Tuning a nanobody against a Campylobacter HicA toxin

A proline, in a loop leading into a short strand, sits in the middle of this site on the type II toxin-antitoxin system HicA family toxin from Campylobacter concisus. To one side lies a sheet bearing arginine and histidine, to the other a helix. All structures and binding effects here come from computation, not from the bench.

Target: MPYEDRVDKLVKKIRKSIKNVRFDDLKKILEAIGYDCIKRNTGSHHTFRKEGHLPLVIPKANPVNPAYVRIVLEVYDNHTSL

Starting nanobody: QVQLVESGGGLVQAGGSLRLSCGASGTSDIINAMGWYRQASGKQRELVASIDIGLGPFYADSVKGRFTISRDNAKNTVYLQMNSLKPEDTAVYYCKAILFPGGRLYQYWGQGTQVTVSS

Structure prediction before any mutation:
């Protein structure tokens, strides 16, 4: 796997425990692989956009629902070889 | 099981309009995002427009002001209104959707619908 020191360590930590994950950690992971977070002034939904890709919508929560943690990990795994 | 079915393609003269539809069937899950890609002969597939559950639409620069994406959540259907069509819009248009059933990432493509714009 390509080396991405700080984000890769964060991903490994989250794989061991997907409960009690903070939204900002998921945001960092997605930003590291080229997504931009677009905030809205209403609702909890945050849209992540990357050129050429459909957006991903993840609700902001503390902690984040583990289902969305799994989705972000899967997106991260599919981006390899950057 | 999940199927995306496009319709509304065809032949139109430059300056004309078409409306594409993409219906999703085989799921009760909320579609996280949907959009339209296009591929002209000999070219790479490119994102044209997308819509998601959190924000309003996104458009490629080449279609801004001419194309409008919208959705009907009750029908799991997305539409692409294409106005002021140009010959360079000629392509196969593909619908794509992202869903998160059971907390897993699934991506679905339609089979495509041909749009041909004659000069």
């Amino acid at each position: 796997m390509p080396y991405e020191d700080r984000v890769d360590k964060l991903v490994k930590k989250i794989r061991k425990s997907i409960k009690n994950v903070r939204f900002d950690d998921l945001k960092k992971i997605l930003e590291a692989i080229g997504y931009d977070c677009i905030k809205r002034n209403t609702g909890s939904h945050h849209t992540f956009r990357k050129e050429g890709h459909l957006p991903l919508v993840i609700p902001k929560a503390n902690p984040v629902n583990p289902a969305y943690v799994r989705i972000v990990l899967e997106v991260y795994d599919n981006h390899t070889s950057l | 099981q999940v199927q995306l079915v496009e319709s509304g393609g065809g032949l139109v003269q430059a300056g004309g309009s078409l409306r594409l539809s993409c219906g999703a069937s085989g799921t009760s899950d909320i579609i996280n995002a949907m959009g339209w890609y296009r591929q002209a002969s000999g070219k790479q597939r490119e994102l044209v427009a997308s819509i998601d559950i959190g924000l309003g639409p996104f458009y490629a620069d080449s279609v801004k002001g001419r194309f409008t994406i919208s959705r009907d959540n009750a029908k799991n259907t997305v539409y692409l209104q294409m106005n002021s069509l140009k010959p360079e819009d000629t392509a196969v248009y593909y619908c794509k959707a992202i869903l998160f059933p059971g907390g897993r990432l699934y991506q679905y493509w339609g089979q495509g619908t041909q749009v041909t714009v004659s000069s």

Numbering runs sequentially along each chain, with no antibody scheme. Swaps are always in the binder, and each variant is built on and compared with the best design so far.

1. D52E and L105V. In CDR2, D52 rests on target P55 and V57; in CDR3, L105 lies against target E74 and hydrogen-bonds to it through its backbone. Predicted recognition of the target is far poorer than at the start. No reliable pose emerges, so even these conservative swaps may disturb a close fit.

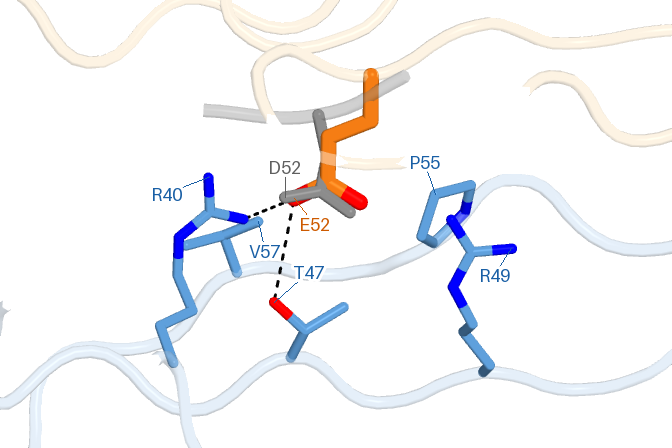
D52E near target R40, T47, R49, P55 and V57, with the old side chain gray, the new one orange and target residues blue. Dashes in these pictures mark polar contacts in a single prediction; a bond that most other predictions lack is treated as absent in the text.

2. N32L and L55D. CDR1's N32 hydrogen-bonds to the backbone of target V57, while binder L55 covers target I38 and T47. The pair leaves a much weaker predicted binder, with no convincing pose. Leucine cannot make asparagine's side-chain hydrogen bond, and aspartate suits a greasy contact poorly, so either could be responsible.

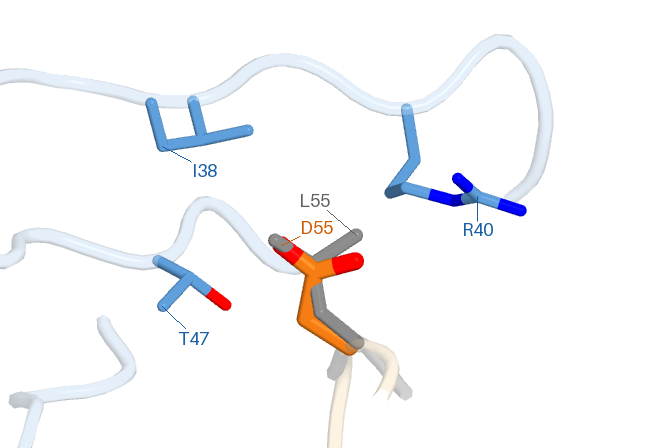
L55D, overlaid on the earlier pose, near target I38, R40 and T47.

3. A33L and G54D. Binder A33 sits against target P55, and binder G54 grazes target R40, T47 and V57. If I had to sum up the prediction, it'd be much worse. The complex has no dependable arrangement; perhaps leucine is too big for the space beside the proline.

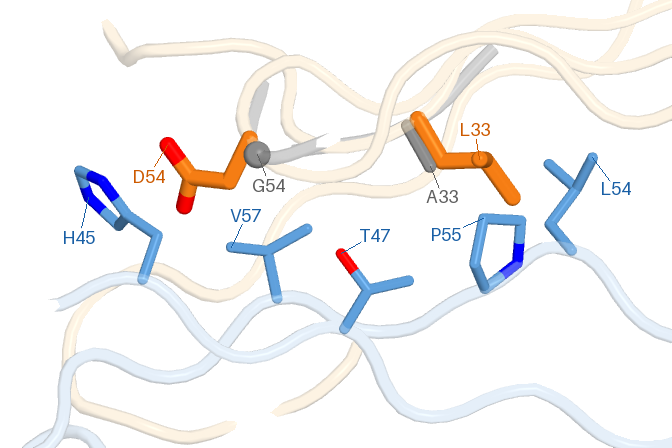
G54D and A33L, overlaid on the earlier pose, near target H45, T47, L54, P55 and V57.

4. Here we examine D52N and L55G, replacing the binder residues over target P55 and V57, and I38 and T47, respectively. Predicted binding is greatly diminished, and no pose is trustworthy. Asparagine keeps aspartate's shape without its charge, while glycine removes a side chain altogether; either loss might matter.

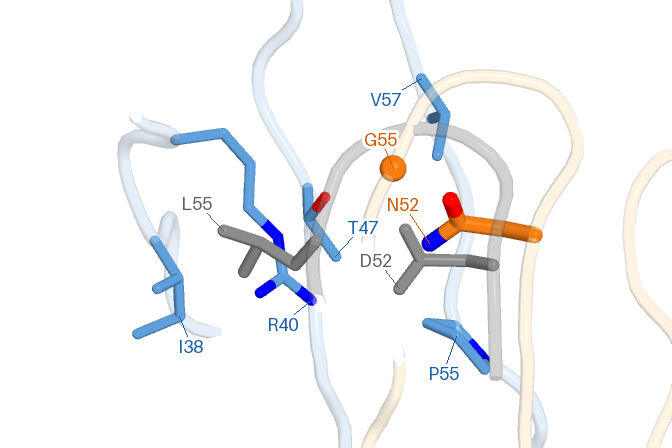
D52N and L55G near target I38, R40, T47, P55 and V57.

5. A33P and D52Y change two binder residues that touch target P55. Modelled recognition is far poorer, again without a credible pose. Proline constrains the backbone and tyrosine adds considerable bulk, which may be too much for this spot.

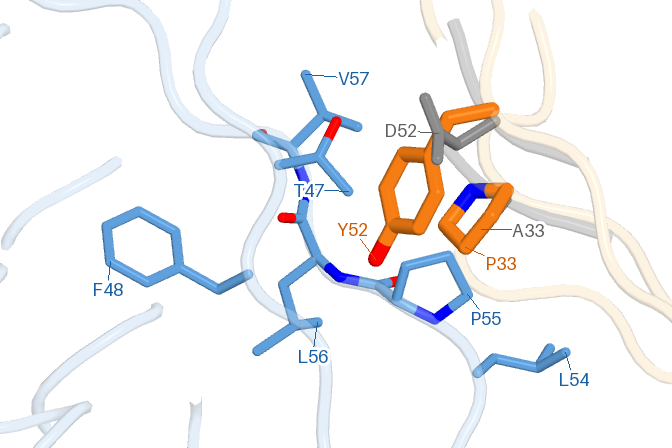
D52Y and A33P, overlaid on the earlier pose, near target T47, L54, P55 and V57.

6. G54D and L55G. Binder G54 only skims the target's sheet, where binder L55 contacts I38 and T47. These swaps leave a stronger predicted binder, which becomes the best design so far. D54 lies against target H45 and hydrogen-bonds to it, G55 makes no lasting contact, and binder D52 trades target P55 for a salt bridge with R40. The loop seems to settle differently against this basic patch. Both swaps appeared earlier, which casts suspicion on their partners then, A33L and D52N.

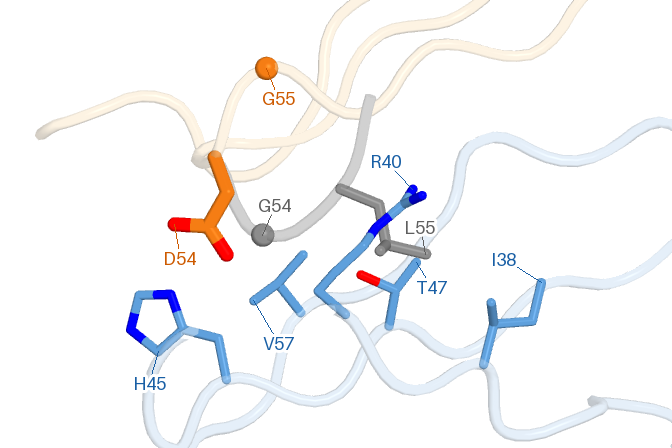
G54D and L55G near target I38, R40, H45, T47 and V57.

7. G56Y and G103L. Binder G56 brushes target R40, and binder G103 brushes A67, R70 and I71 on the helix. In a word, the prediction is worse. Y56 reaches target R40 and N41, and L103 meets A67, but binder N32 loses its packing on target V57 and binder F100 loses Y68. The added bulk may shift established contacts, despite gains elsewhere.

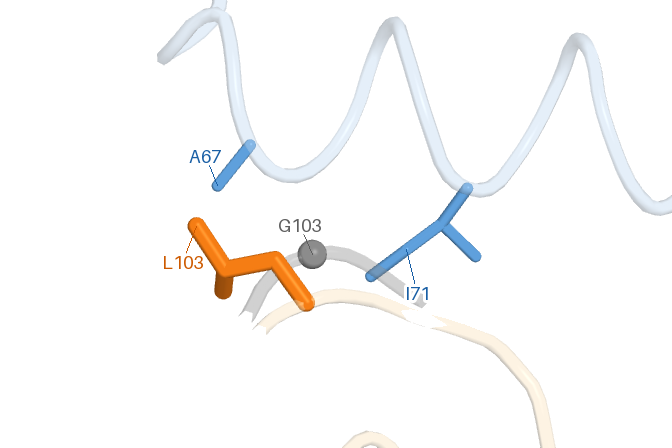
G103L near target A67 and I71.

8. Next come F100Y and R104N in CDR3. F100 nestles among target L56, Y68 and I71, and R104 forms a salt bridge with target E74. Computed binding is sharply diminished. Y100 keeps only I71, N104 has no stable partner, and binder I98 slips off target L56. A hydroxyl may be unwelcome in this hydrophobic patch, though the lost bridge could also contribute.

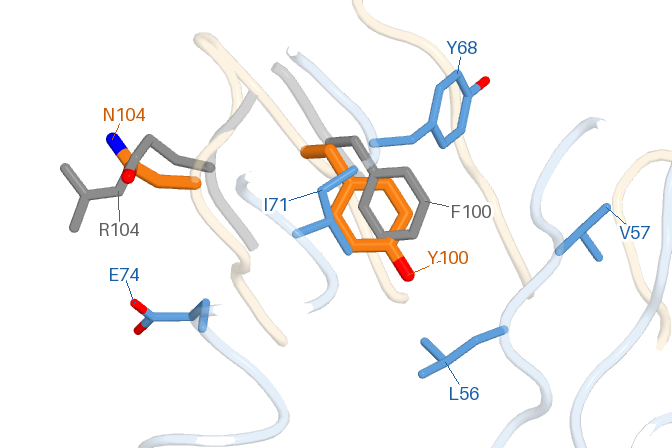
F100Y and R104N near target L56, Y68, I71 and E74.

9. S50Y and A97V. Both binder residues lightly touch target L54, and S50 also grazes P55. Predicted recognition is about equal to that of the best design so far, which stays. Y50 spreads over target R49, L54 and P55 and hydrogen-bonds to R49, while V97 remains peripheral. Binder F58 loses target R49 and binder I98 loses target L56, so gains and losses may cancel.

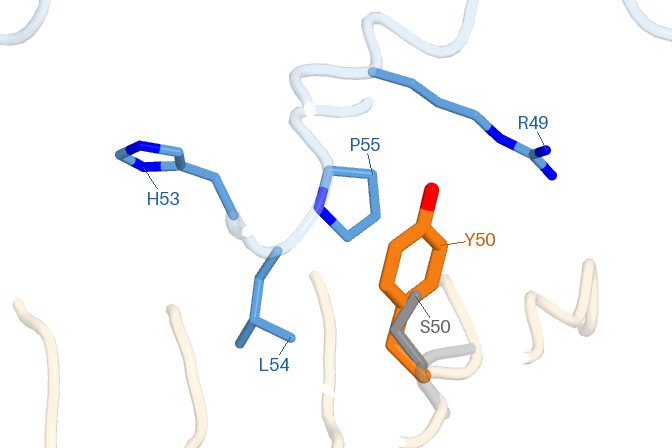
S50Y near target R49, H53, L54 and P55.

10. D52L and K96M. Binder D52 now pairs with target R40, hydrogen-bonds to T47 and touches V57; binder K96 lies along target L54. The swaps leave a far weaker predicted binder that finds no secure pose. Leucine can make neither of aspartate's polar interactions, a plausible cause, although K96M is not tested alone.

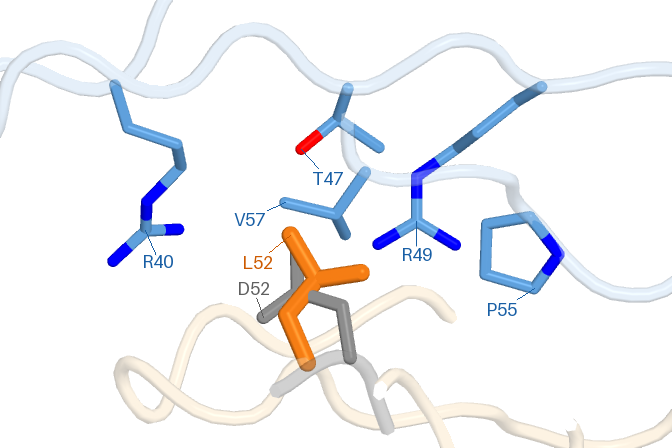
D52L near target R40, T47, R49, P55 and V57.

11. G56L and P101A. Binder G56 hardly reaches target R40, and CDR3's P101 has no persistent target contact. My one-word summary of the prediction is better, and both swaps carry forward. Binder L56 leans on target T47, A101 stays clear, and binder L105 shifts its packing from target E74 to I71. Leucine may cover the threonine's methyl group, or losing proline may let CDR3 relax; the credit cannot be divided.

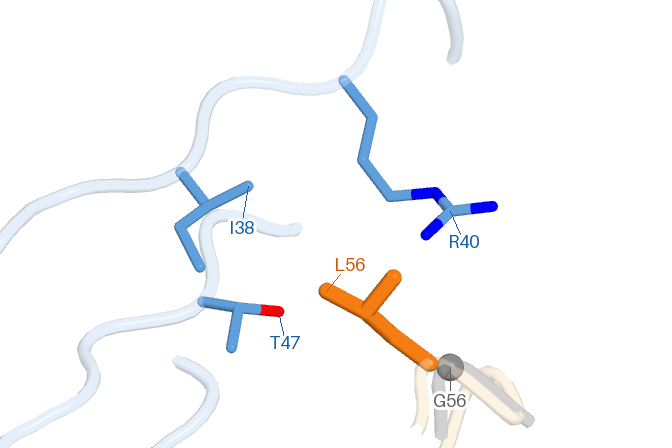
G56L near target I38, R40 and T47.

12. Now take R104Y and L105A. By this stage binder R104 only grazes target I71 and E74, while binder L105 rests on I71 and makes its backbone hydrogen bond to E74. Predicted binding is diminished. Y104 stays marginal, and A105 keeps the hydrogen bond but loses I71. That missing hydrophobic contact is the likelier explanation.

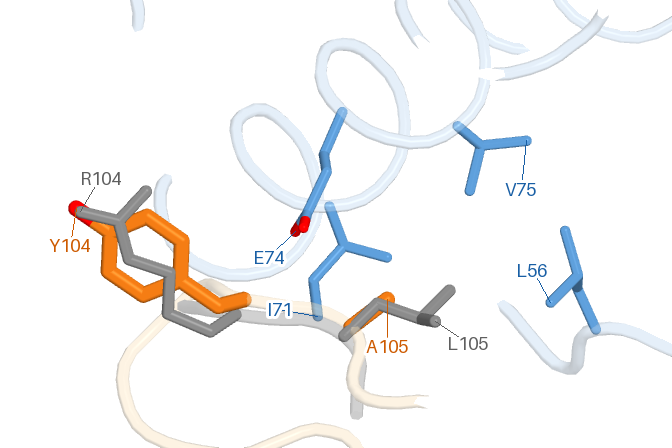
L105A and R104Y near target L56, I71, E74 and V75.

13. I53L and F100N. Binder I53 touches target V57, and binder F100 sits among target L56, I58, Y68 and I71. Computed recognition is far poorer. L53 keeps V57 and adds H45, but N100 scarcely reaches Y68. Binder L105 also loses its hydrogen bond, and binder R104 nears the like-charged target R70. A small polar residue probably cannot replace the ring.

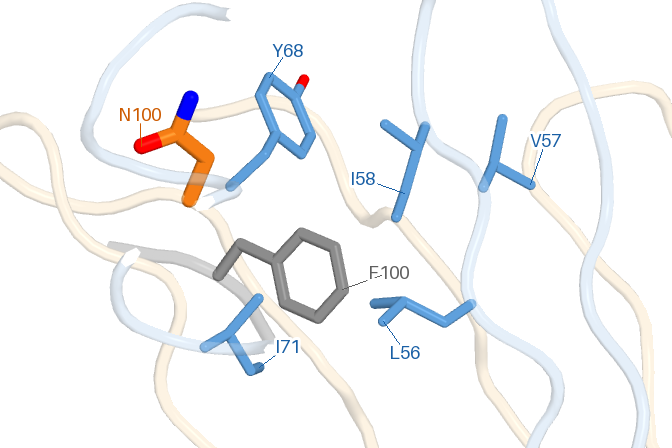
F100N near target L56, I58, Y68 and I71.

14. D52K and I98F. Binder D52 hydrogen-bonds to target T47 and touches V57, while binder I98 covers target L54 and L56. The result is a much weaker predicted binder. F98 additionally reaches target I71 and V75, but K52 puts a positive charge beside target R40. Binder D54 loses target H45, and binder F100 loses target L56. I suspect repulsion, possibly with crowding in CDR3.

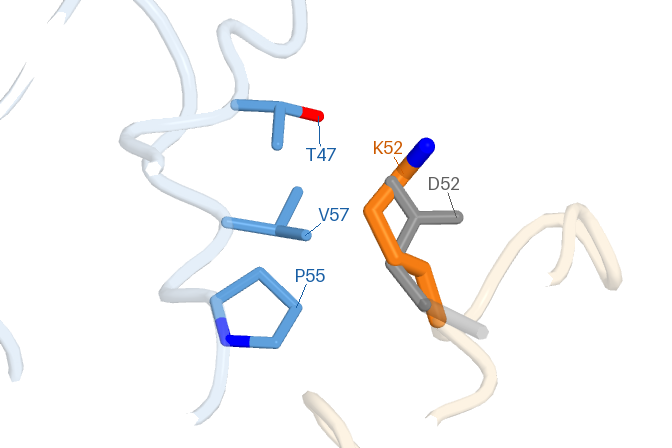
D52K near target T47, P55 and V57.

15. D54E and A97I. Binder D54 hydrogen-bonds to target H45, and binder A97 just brushes target L54. In a word, the prediction is neutral, and neither swap is kept. E54 retains the H45 bond and adds a salt bridge to target R40, while I97 remains marginal. The contacts don't explain why the extra bridge brings no gain.

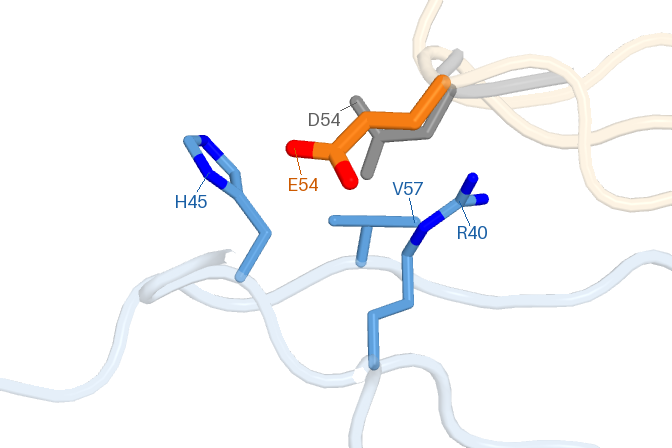
D54E near target R40, H45 and V57.

16. Consider S50W and I98L. Binder S50 skims target L54 and P55, and binder I98 contacts target L54 and L56. Modelled binding is essentially unaffected, so the best design so far stands. W50 covers target R49, L54 and P55, but binder F58 loses R49 and L98 keeps only target L54. As with tyrosine, a ring at 50 seems to exchange one contact for another.

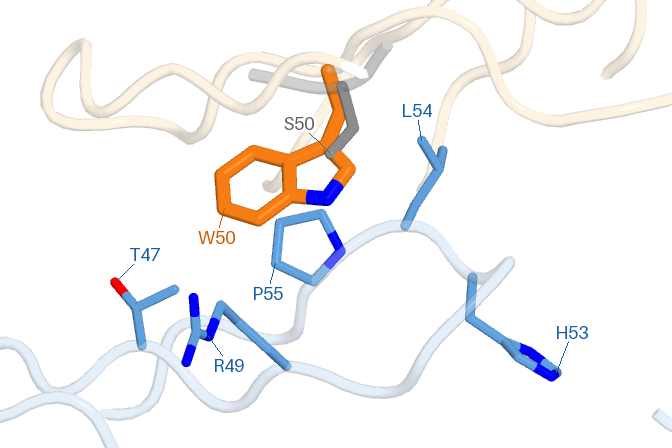
S50W near target R49, H53, L54 and P55.

17. D52F and D54S replace the binder aspartates that hydrogen-bond to target T47 and H45, respectively. Predicted recognition is far poorer, with no reliable pose. CDR2 loses both negative charges near target R40, and phenylalanine may be a poor fit for the polar spot at 52.

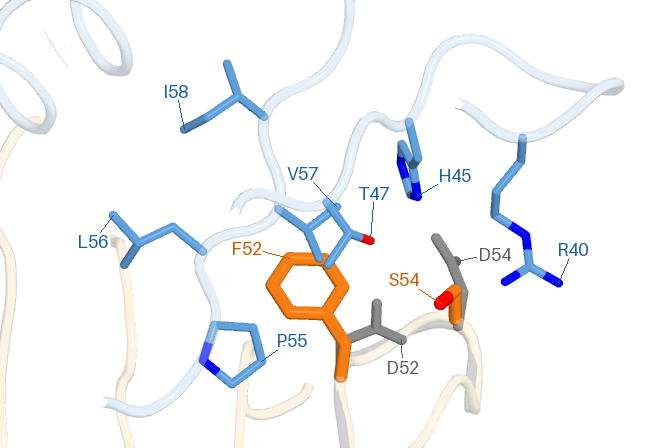
D52F and D54S, overlaid on the earlier pose, near target R40, H45, T47, P55 and V57.

18. F58H and G103W. Binder F58 lies against target R49, and binder G103 barely meets the helix. The swaps leave a roughly equally good predicted binder and are not kept. H58 retains R49, while W103 reaches target I18, P66, A67 and R70. There is evidently room at this edge, but filling it brings no net benefit in this pairing.

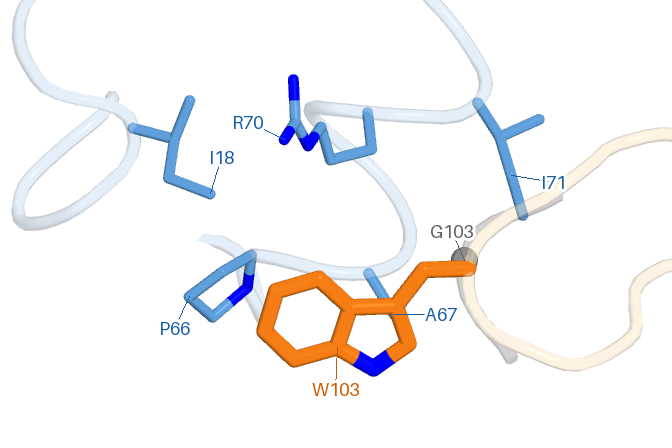
G103W near target I18, P66, A67, R70 and I71.

19. D54L and L56G. Binder D54 hydrogen-bonds to target H45, and binder L56 rests on target T47. I'd sum up the prediction as neutral, so nothing changes. The new L54 lies across target R40, H45 and V57, while G56 only grazes R40. Broader packing may compensate for what is lost, suggesting that position 54 need not be acidic.

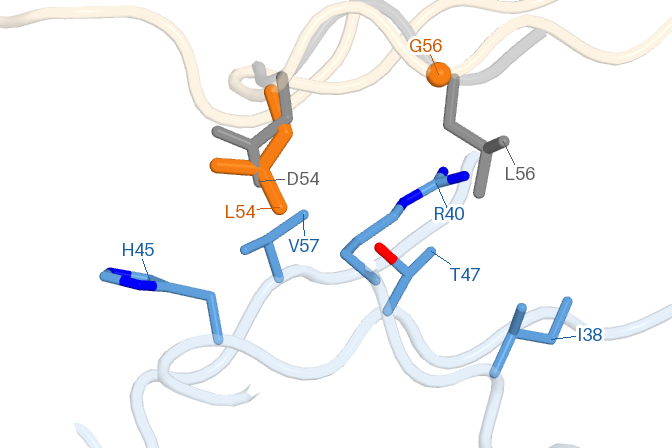
D54L and L56G near target I38, R40, H45, T47 and V57.

The best design overall is variant 11, carrying G54D, L55G, G56L and P101A. It is predicted to bind far better than the start, with a confidently modelled interface.

Final nanobody: QVQLVESGGGLVQAGGSLRLSCGASGTSDIINAMGWYRQASGKQRELVASIDIDGLPFYADSVKGRFTISRDNAKNTVYLQMNSLKPEDTAVYYCKAILFAGGRLYQYWGQGTQVTVSS

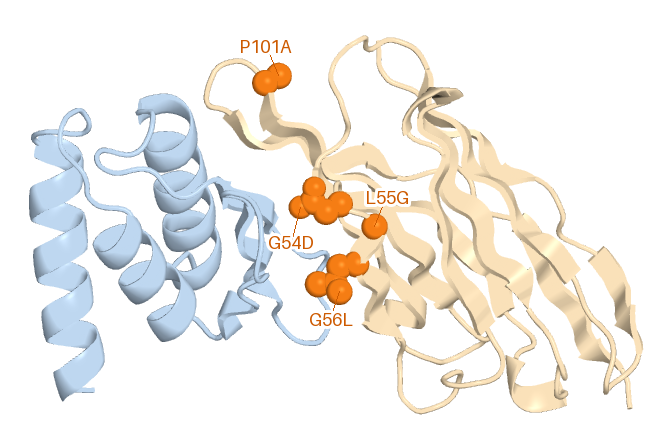
The final complex, with the target pale blue, the binder pale orange and side chains that differ from the start as orange spheres.

So what does this target want? Since the swaps all come in pairs, single-position lessons are inferences. On the sheet side, the predictions favor aspartate at binder 52, beside target T47 and R40; every variant replacing it fares far worse. With glycine at 55, they favor a side chain at 54 that reaches target H45, whether aspartate, glutamate or leucine. Leucine at 56 suits target T47 but appears dispensable alongside leucine at 54.

In the middle, the predictions favor keeping a small residue at binder 33 against target P55, and binder N32 and Y37 hydrogen-bonded to the backbone of target V57 and G52. Toward the helix they favor hydrophobic side chains: an aliphatic one at binder 98 over target L54, phenylalanine at 100 among target L56, I58, Y68 and I71, and leucine at 105 on I71.

They argue against positive charge or bulk at binder 52, polar groups at 100 and trimming 105. Large rings at 50 or 103 add contacts without a predicted gain.